# Reading a nanobody interface on a DUF503 protein

The target was a DUF503 domain-containing protein from Proteinivoraceae, possibly a single domain of a longer chain. The site of interest spanned a helix and the neighboring strands, mixing acidic side chains, nonpolar patches and exposed backbone.

Target sequence: MKILYIELTIHIFECDNLKRKRNIANSMAAKLKNKFNVSVAQKHDKLLNSFILGLAMVSTEYKLLIKHKEIILNFLEQLEYPIEIVEIHSEII

Starting nanobody: QVQLVETGGGLVQAGGSLRLSCAASGNSISNYSMGWYRQAPGKQRELVAAIYRRGYIKYADSVQGRFTISRDNAKNAVYLQMNSLTPEDTAVYFCNAAPPYGRLGDDSESYWGQGTQVTVSS

In silico complex, binder last:
């Protein structure tokens, strides 16, 4: 069994309140869970316009996990949120 | 593959200005995140400024308000305008380019230029 872990630091353009930040983060998490067989978690700090999104996918097939890193990131970009992915950390464990 | 060439370094008196240019070839950088890093003798390479694919810009605290990063996708180039220079800005400055979903500043996921020397005399 192998696990793909992806951690994203996300900046939201022109976001000045925590409710809007959490609404965007919750929407992203829900769409990821609807499209992929993934577990999704969020880490929030006091910043009004930044949060961390963590996601994990398990598979018996290592090559499937490698392929899904790019597929997931492309999916997020196509959703047209006003975001910048500022940091990407990924690992297959 | 992307190849990066930095120009515009040199010797300048404290309080002066320099403009660094980073010309990219081999691929378009329009979808890349771009950064300027610097390394002074005996120190680790540090981020100076980054401009991300969708326009988010980040500066090191030590240069905030004095330096400006910009990009010109038509010329396939990135610039660093450096104002109010101090001797502490003396370093080799490196251009860095990360393709989509690559980590800026990472030796395996990004491309480095050869660097250009900036020397600020007091």
């Amino acid at each position: 069994m192998k696990i793909l872990y992806i951690e994203l630091t996300i900046h939201i353009f022109e976001c000045d309140n925590l409710k809007r930040k959490r609404n965007i983060a919750n929407s992203m998490a829900a769409k990821l869970k609807n499209k992929f067989n993934v577990s999704v978690a969020q880490k929030h700090d006091k910043l009004l316009n930044s949060f961390i999104l963590g996601l994990a996918m398990v598979s018996t097939e290592y090559k499937l996990l490698i392929k899904h890193k790019e597929i997931i990131l492309n999916f997020l970009e196509q959703l047209e949120y006003p975001i910048e992915i500022v940091e990407i950390h990924s690992e297959i464990i | 593959q992307v190849q990066l060439v930095e120009t515009g370094g040199g010797l300048v008196q404290a309080g002066g200005s320099l403009r660094l240019s980073c010309a990219a070839s081999g691929n378009s950088i329009s979808n890349y995140s771009m950064g300027w890093y610097r390394q002074a003798p005996g120190k680790q390479r540090e981020l100076v400024a980054a401009i991300y694919r969708r326009g988010y810009i980040k500066y090191a605290d030590s240069v905030q308000g004095r330096f400006t990063i910009s990009r010109d996708n038509a010329k396939n180039a990135v610039y660093l305008q450096m104002n109010s220079l101090t001797p502490e800005d003396t370093a080799v400055y490196f251009c860095n380019a990360a393709p989509p979903y690559g980590r800026l500043g990472d030796d395996s996921e990004s491309y480095w230029g050869q660097g250009t020397q900036v020397t600020v005399s007091s």

Residues are numbered sequentially along each chain, not by an antibody scheme. At the start, the nanobody's CDR2 loop sat around target E84, while CDR3 reached the helix at target L73 and N74. Each step made substitutions in the parent, the best design up to that point. All structures were predicted, and every outcome came from comparing computed interfaces, not from measurement.

## CDR2 and the strand around target E84

Step 1 tried Y56F+E109F. In CDR2, Y56 lay against target H11, F13, E84 and V86, while E109 in CDR3 only grazed target K69. Predicted affinity fell sharply, and the nanobody could not be placed reliably. Losing the tyrosine hydroxyl, the glutamate charge or both may have been responsible.

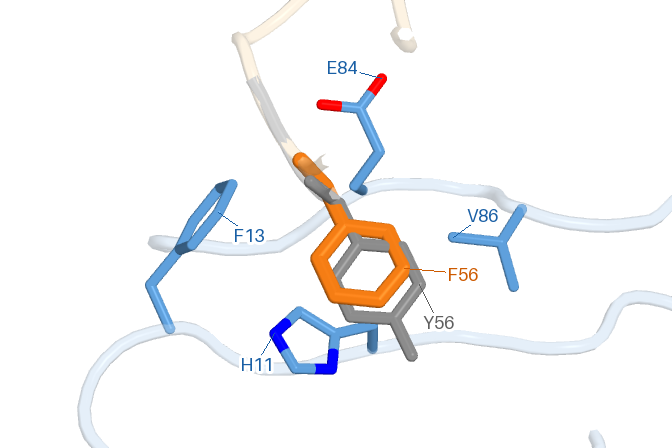
Y56F beside target H11, F13, E84 and V86, with the old side chain in gray, the new one in orange and target residues in blue. Here and below, any dashes link polar atoms that lie close in one sampled model; the discussion ignores those that don't recur across predictions.

Step 2 changed CDR2 with Y52L+R54H+Y56W. Like Y56, Y52 covered target E84 and V86. R54 formed a salt bridge with target E77 and hydrogen bonds to the backbone of E77, Y81 and I83. The combination was computed to be highly unfavorable, leaving no trustworthy binding geometry. Histidine lacks arginine's reach, though either tyrosine replacement could also have contributed.

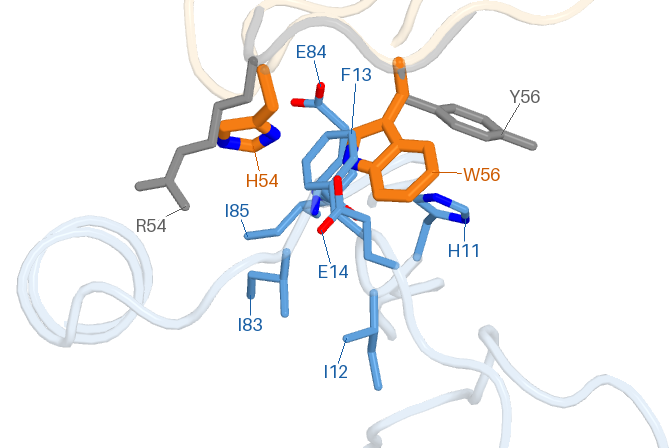
R54H and Y56W laid onto the parent's pose, near target H11, F13, I83 and E84.

In step 3, R54H+Y56L+R103Y revisited two of those positions and replaced the CDR3 arginine that paired with target E87. Predicted binding was weaker. The complex was too uncertain to interpret, but giving up two positive charges beside an acidic surface was a plausible cost.

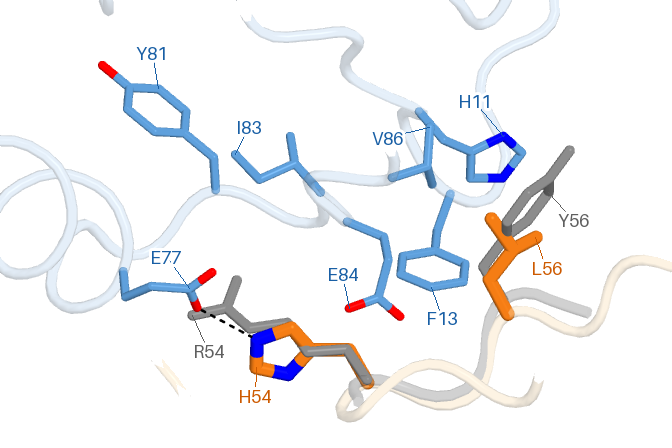
R54H and Y56L with target H11, F13, E77, E84 and V86.

Step 4 was G55D+Y56E+Y101L. The backbones of G55 and Y56 hydrogen-bonded to target E84, and Y101 in CDR3 rested on target L73 and N74. This was predicted to be severely damaging, and no dependable arrangement emerged. The two new carboxylates may have been repelled by target E84.

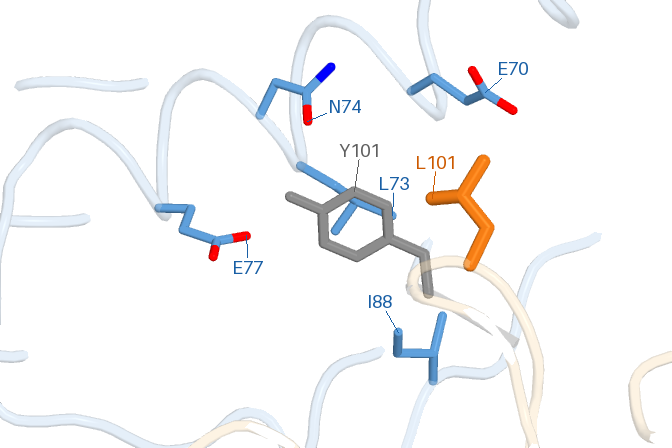
Y101L overlaid on the parent's pose, near target E70, L73 and N74.

## The helix face and the CDR2 turn

Step 5 stayed within CDR3: Y101L+G102R+D107E. Y101 hydrogen-bonded to target N74 as well as lying on the helix, whereas G102 and D107 had no steady partners. The set was predicted to be tolerated, with no real gain, so the parent was kept. L101 touched target L73, N74 and E77, and R102 paired with target E70, but the bridge from R103 to target E87 disappeared. Gains and losses may have cancelled.

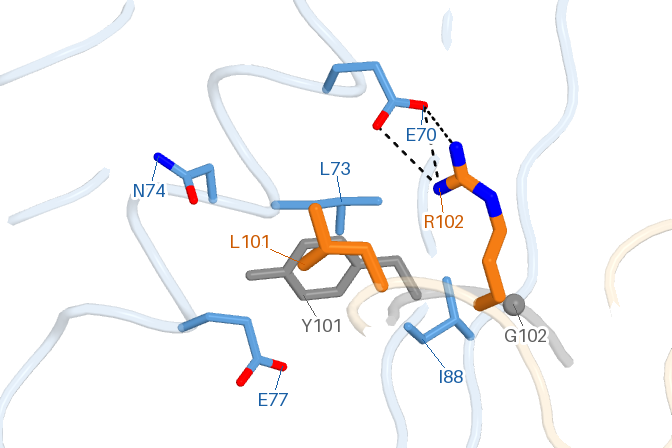
Y101L and G102R with target E70, L73, N74 and E77.

Step 6 made G55Y alone, at the glycine whose backbone bonded to target E84. Predicted affinity fell. Y55 kept that bond and met target F13, while R54 lost its own contact with F13. In this setting, the ring seemed merely to take over a neighbor's contact.

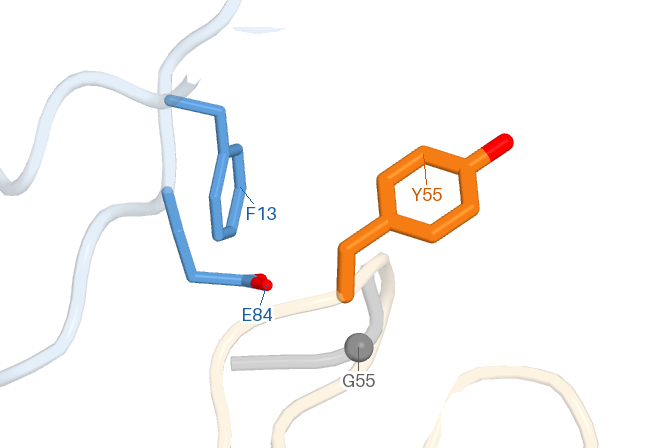
G55Y next to target F13 and E84.

Step 7, R54K, replaced the arginine that engaged target E77 and the nearby backbone. Predicted binding was essentially unchanged, and the substitution was not carried forward. Lysine retained the salt bridge and the bond to the target I83 backbone, though not those to the E77 and Y81 backbone. A long, positive side chain apparently sufficed.

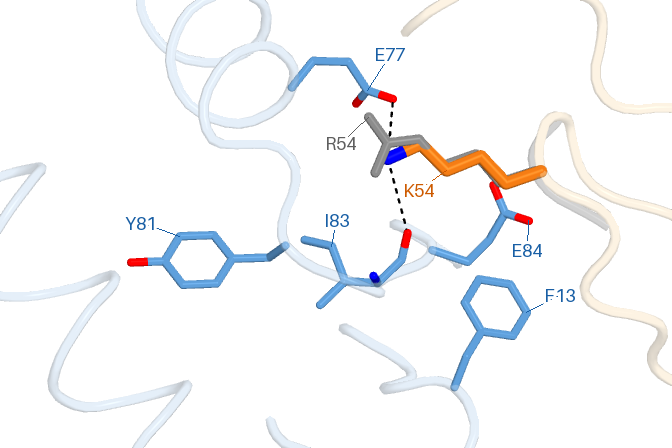
R54K among target F13, E77, Y81, I83 and E84.

Step 8, Y101W, enlarged the ring lying on target L73 and N74. Predicted affinity rose, and this design became the parent. W101 gave up the hydrogen bond to N74 but extended to target E70. Elsewhere, Y52 gained a bond to the target V86 backbone, and R53 and P100 settled against target E77. The broader indole probably covered the helix better and helped seat both loops.

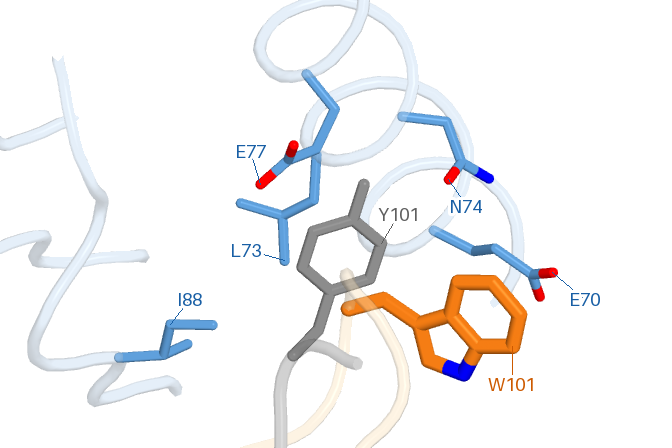
Y101W with target E70, L73, N74 and E77.

Step 9 introduced P100H+W101E, where proline touched target E77 and tryptophan covered the helix. The pair was computed to be unfavorable. H100 scarcely reached E77, and E101 shifted to target E77 and I85, near the like charge of E84. R103 also lost its bridge to target E87. Repulsion and lost helix coverage likely outweighed new hydrogen bonds to the target I85 backbone.

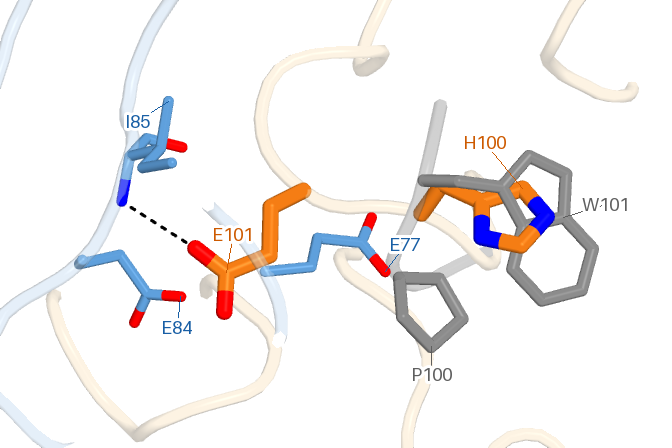
W101E and P100H near target E77, E84 and I85, with the parent laid onto the new pose.

Step 10 returned to CDR2 with Y52Q+G55R. Y52 lay over target E84 and V86, and G55 bonded to E84 through its backbone. Predicted binding was far weaker. Without a credible placement, the loss of the ring could not be separated from the added bulk at position 55.

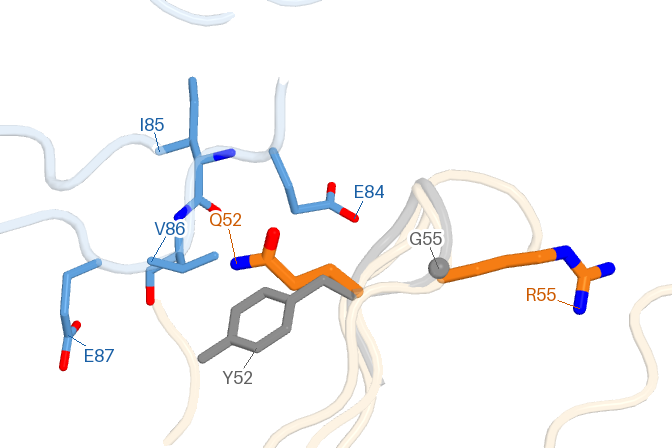
Y52Q and G55R superimposed on the parent's pose, beside target E84, I85, V86 and E87.

Step 11 combined S33N+R54K+W101Y. S33 in CDR1 had no stable target contact, R54 paired with target E77, and W101 spanned target E70, L73 and N74. Predicted affinity held roughly level, and the parent stayed. N33 remained unengaged, and K54 bonded to the target I83 backbone but lacked the salt bridge. The restored tyrosine now reached target E70 too, which may explain why tryptophan was not missed.

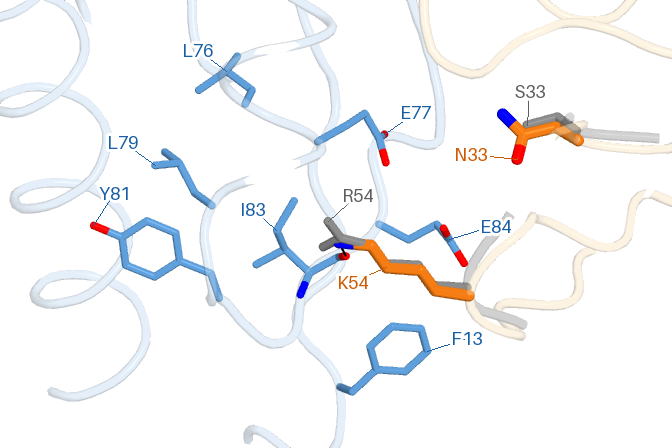
R54K and S33N, shown with target F13, E77, I83 and E84.

## The patch around target H11 and F13

Step 12 paired G55Y+P100V. G55 offered only its backbone to target E84, and P100 leaned on target E77. The pair was predicted to be advantageous and joined W101 in the parent. V100 kept the E77 contact. Y55 nestled against target H11, F13, I83 and E84, hydrogen-bonding to H11 and to the backbone of H11 and F13.

This was a much fuller fit than the same tyrosine found in step 6. V100, W101 or both may have positioned the nanobody to allow it, so the gain could not be assigned to Y55 alone.

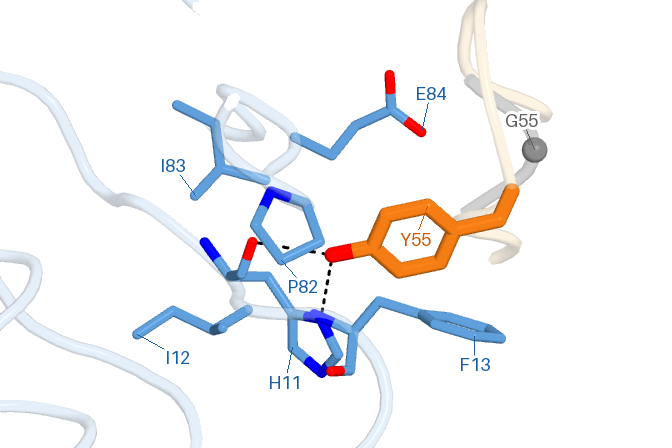
G55Y with target H11, F13, I83 and E84.

Step 13 tested R53H+Y55W+V100I. R53 formed a salt bridge with target E77, V100 touched the same residue, and Y55 occupied the patch at target H11 and F13. Predicted affinity dropped steeply. H53 made a hydrogen bond in place of the bridge, W55 touched the patch without tyrosine's side-chain hydrogen bonds, and I100 added contact with target N74. The extra bulk apparently could not replace the lost polar interactions.

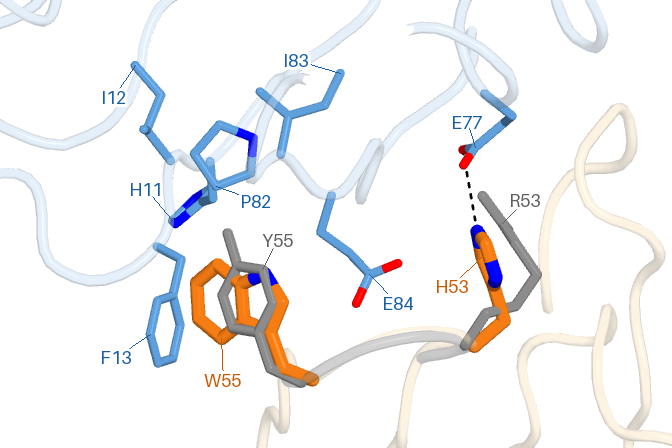
Y55W and R53H near target H11, I12, F13, E77 and E84.

Step 14, Y52R+Y55Q, exchanged the rings lying over target V86 and beside target H11. The result was computed to be strongly unfavorable. R52 preserved its predecessor's contacts, but Q55 kept only contact with target F13 and the backbone bond to E84. That pointed toward position 55, although a cost from R52 remained possible.

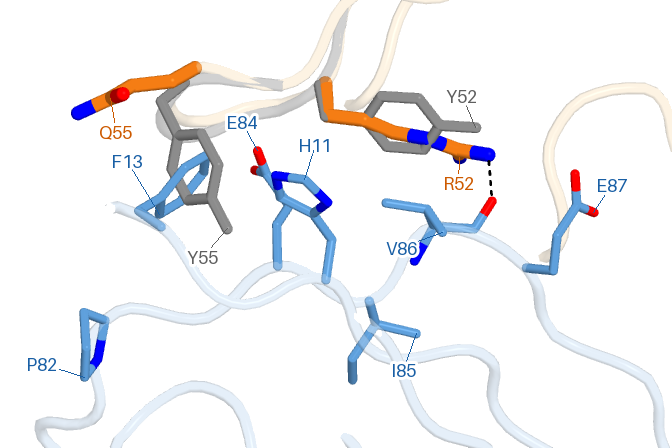
Y55Q and Y52R with target H11, F13, E84 and V86.

Step 15 was the single substitution Y56I, at a ring that touched target H11, E84 and V86. It was predicted to be very damaging, and the binding mode became uncertain. A short, branched side chain probably could not cover this surface as tyrosine did.

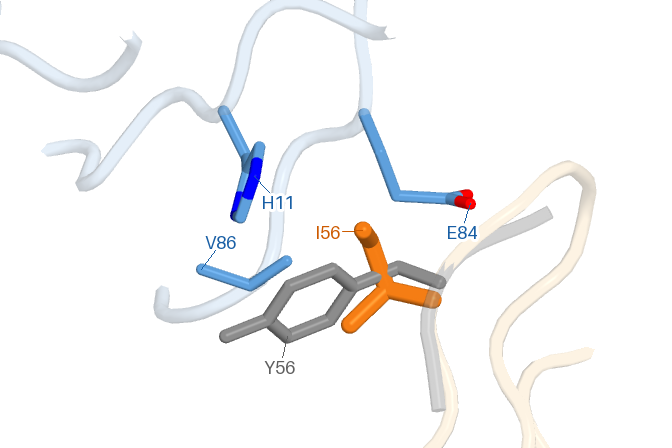
Y56I beside target H11, E84 and V86.

Step 16 made Y55G+W101L, removing the ring at target H11 and F13 and shrinking the side chain on target E70 and L73. Predicted binding weakened greatly. L101 still touched both helix residues, while G55 retained only its backbone bond. R54 and Y56 regained contact with target F13, seemingly too little to make up for the missing rings.

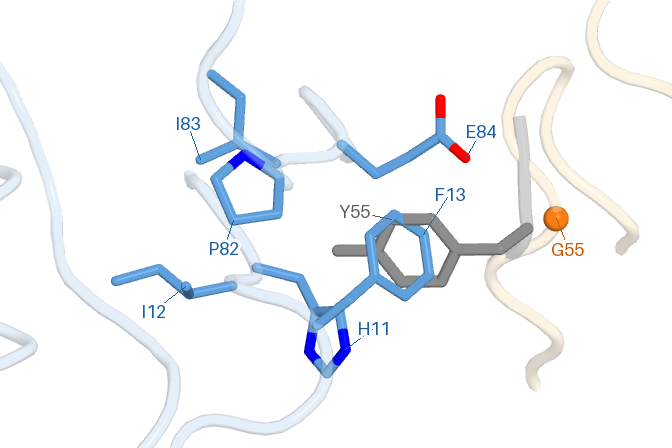
Y55G with target H11, F13, I83 and E84.

## Along the strand toward target E87

Step 17 brought together Y52N+Y55M+R103H. The tyrosines flanked target E84, and R103 paired with target E87 while touching I88 and H89. Predicted affinity fell a long way, with no convincing complex to inspect. Losing both CDR2 rings was a plausible cause, but no substitution was isolated.

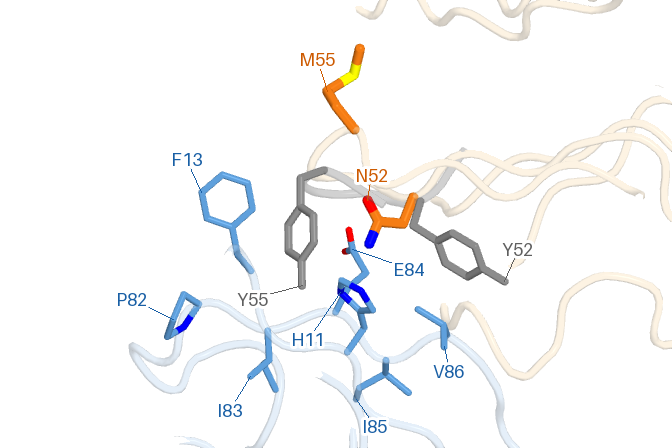
Y55M and Y52N placed on the parent's pose, near target H11, F13, E84 and V86.

Step 18 applied R54K+G102I+R103K. R54 engaged target E77 and the nearby backbone, G102 brushed target I88, and R103 bridged to target E87. Predicted binding was much stronger, and all three were kept.

K54 bonded to the backbone of target E77 and I83 without a salt bridge, while I102 and K103 made only glancing contacts. Meanwhile, R53 gained a salt bridge to target E84 and a bond to the I85 backbone, V100 reached target N74, and E109 lost a bridge to target K69. The substituted residues' own contacts did not explain the gain, which may have come from their neighbors settling more closely.

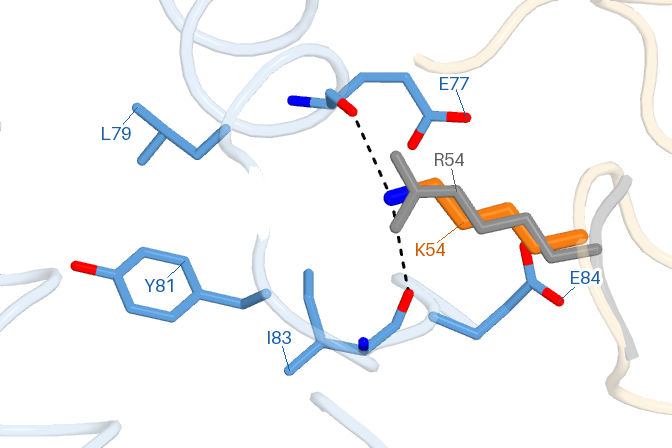
R54K with target E77, L79, Y81, I83 and E84.

## The whole interface

The best design carried R54K+G55Y+P100V+W101, with W101 arising from Y101W, together with G102I+R103K. Its predicted binding was far stronger than that of the starting nanobody, and its interface was modelled with confidence.

Final sequence: QVQLVETGGGLVQAGGSLRLSCAASGNSISNYSMGWYRQAPGKQRELVAAIYRKYYIKYADSVQGRFTISRDNAKNAVYLQMNSLTPEDTAVYFCNAAPVWIKLGDDSESYWGQGTQVTVSS

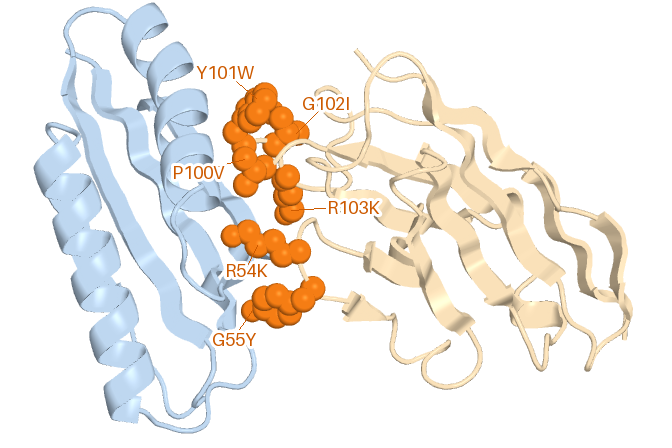
The final complex, with the target in pale blue, the nanobody in pale orange and side chains that differ from the start as orange spheres.

The predictions favored a CDR2 loop that gripped target E84 through backbone hydrogen bonds, with tyrosines at binder positions 52, 55 and 56 covering target H11, F13 and V86. Y56 had the most direct support, while Y55 fitted fully only once V100 and W101 were present. Positive side chains suited the positions in between: R53 paired with target E77 and E84, and either lysine or arginine at 54 reached the target backbone.

On the helix, the predictions favored nonpolar coverage from binder V100 and W101, although tyrosine or leucine at 101 was tolerated in some combinations. A salt bridge to target E87 was dispensable. They argued against replacing the CDR2 tyrosines, and against combinations that put histidine at binder position 53 or 54, or acidic residues at 55, 56 or 101, facing this already acidic site.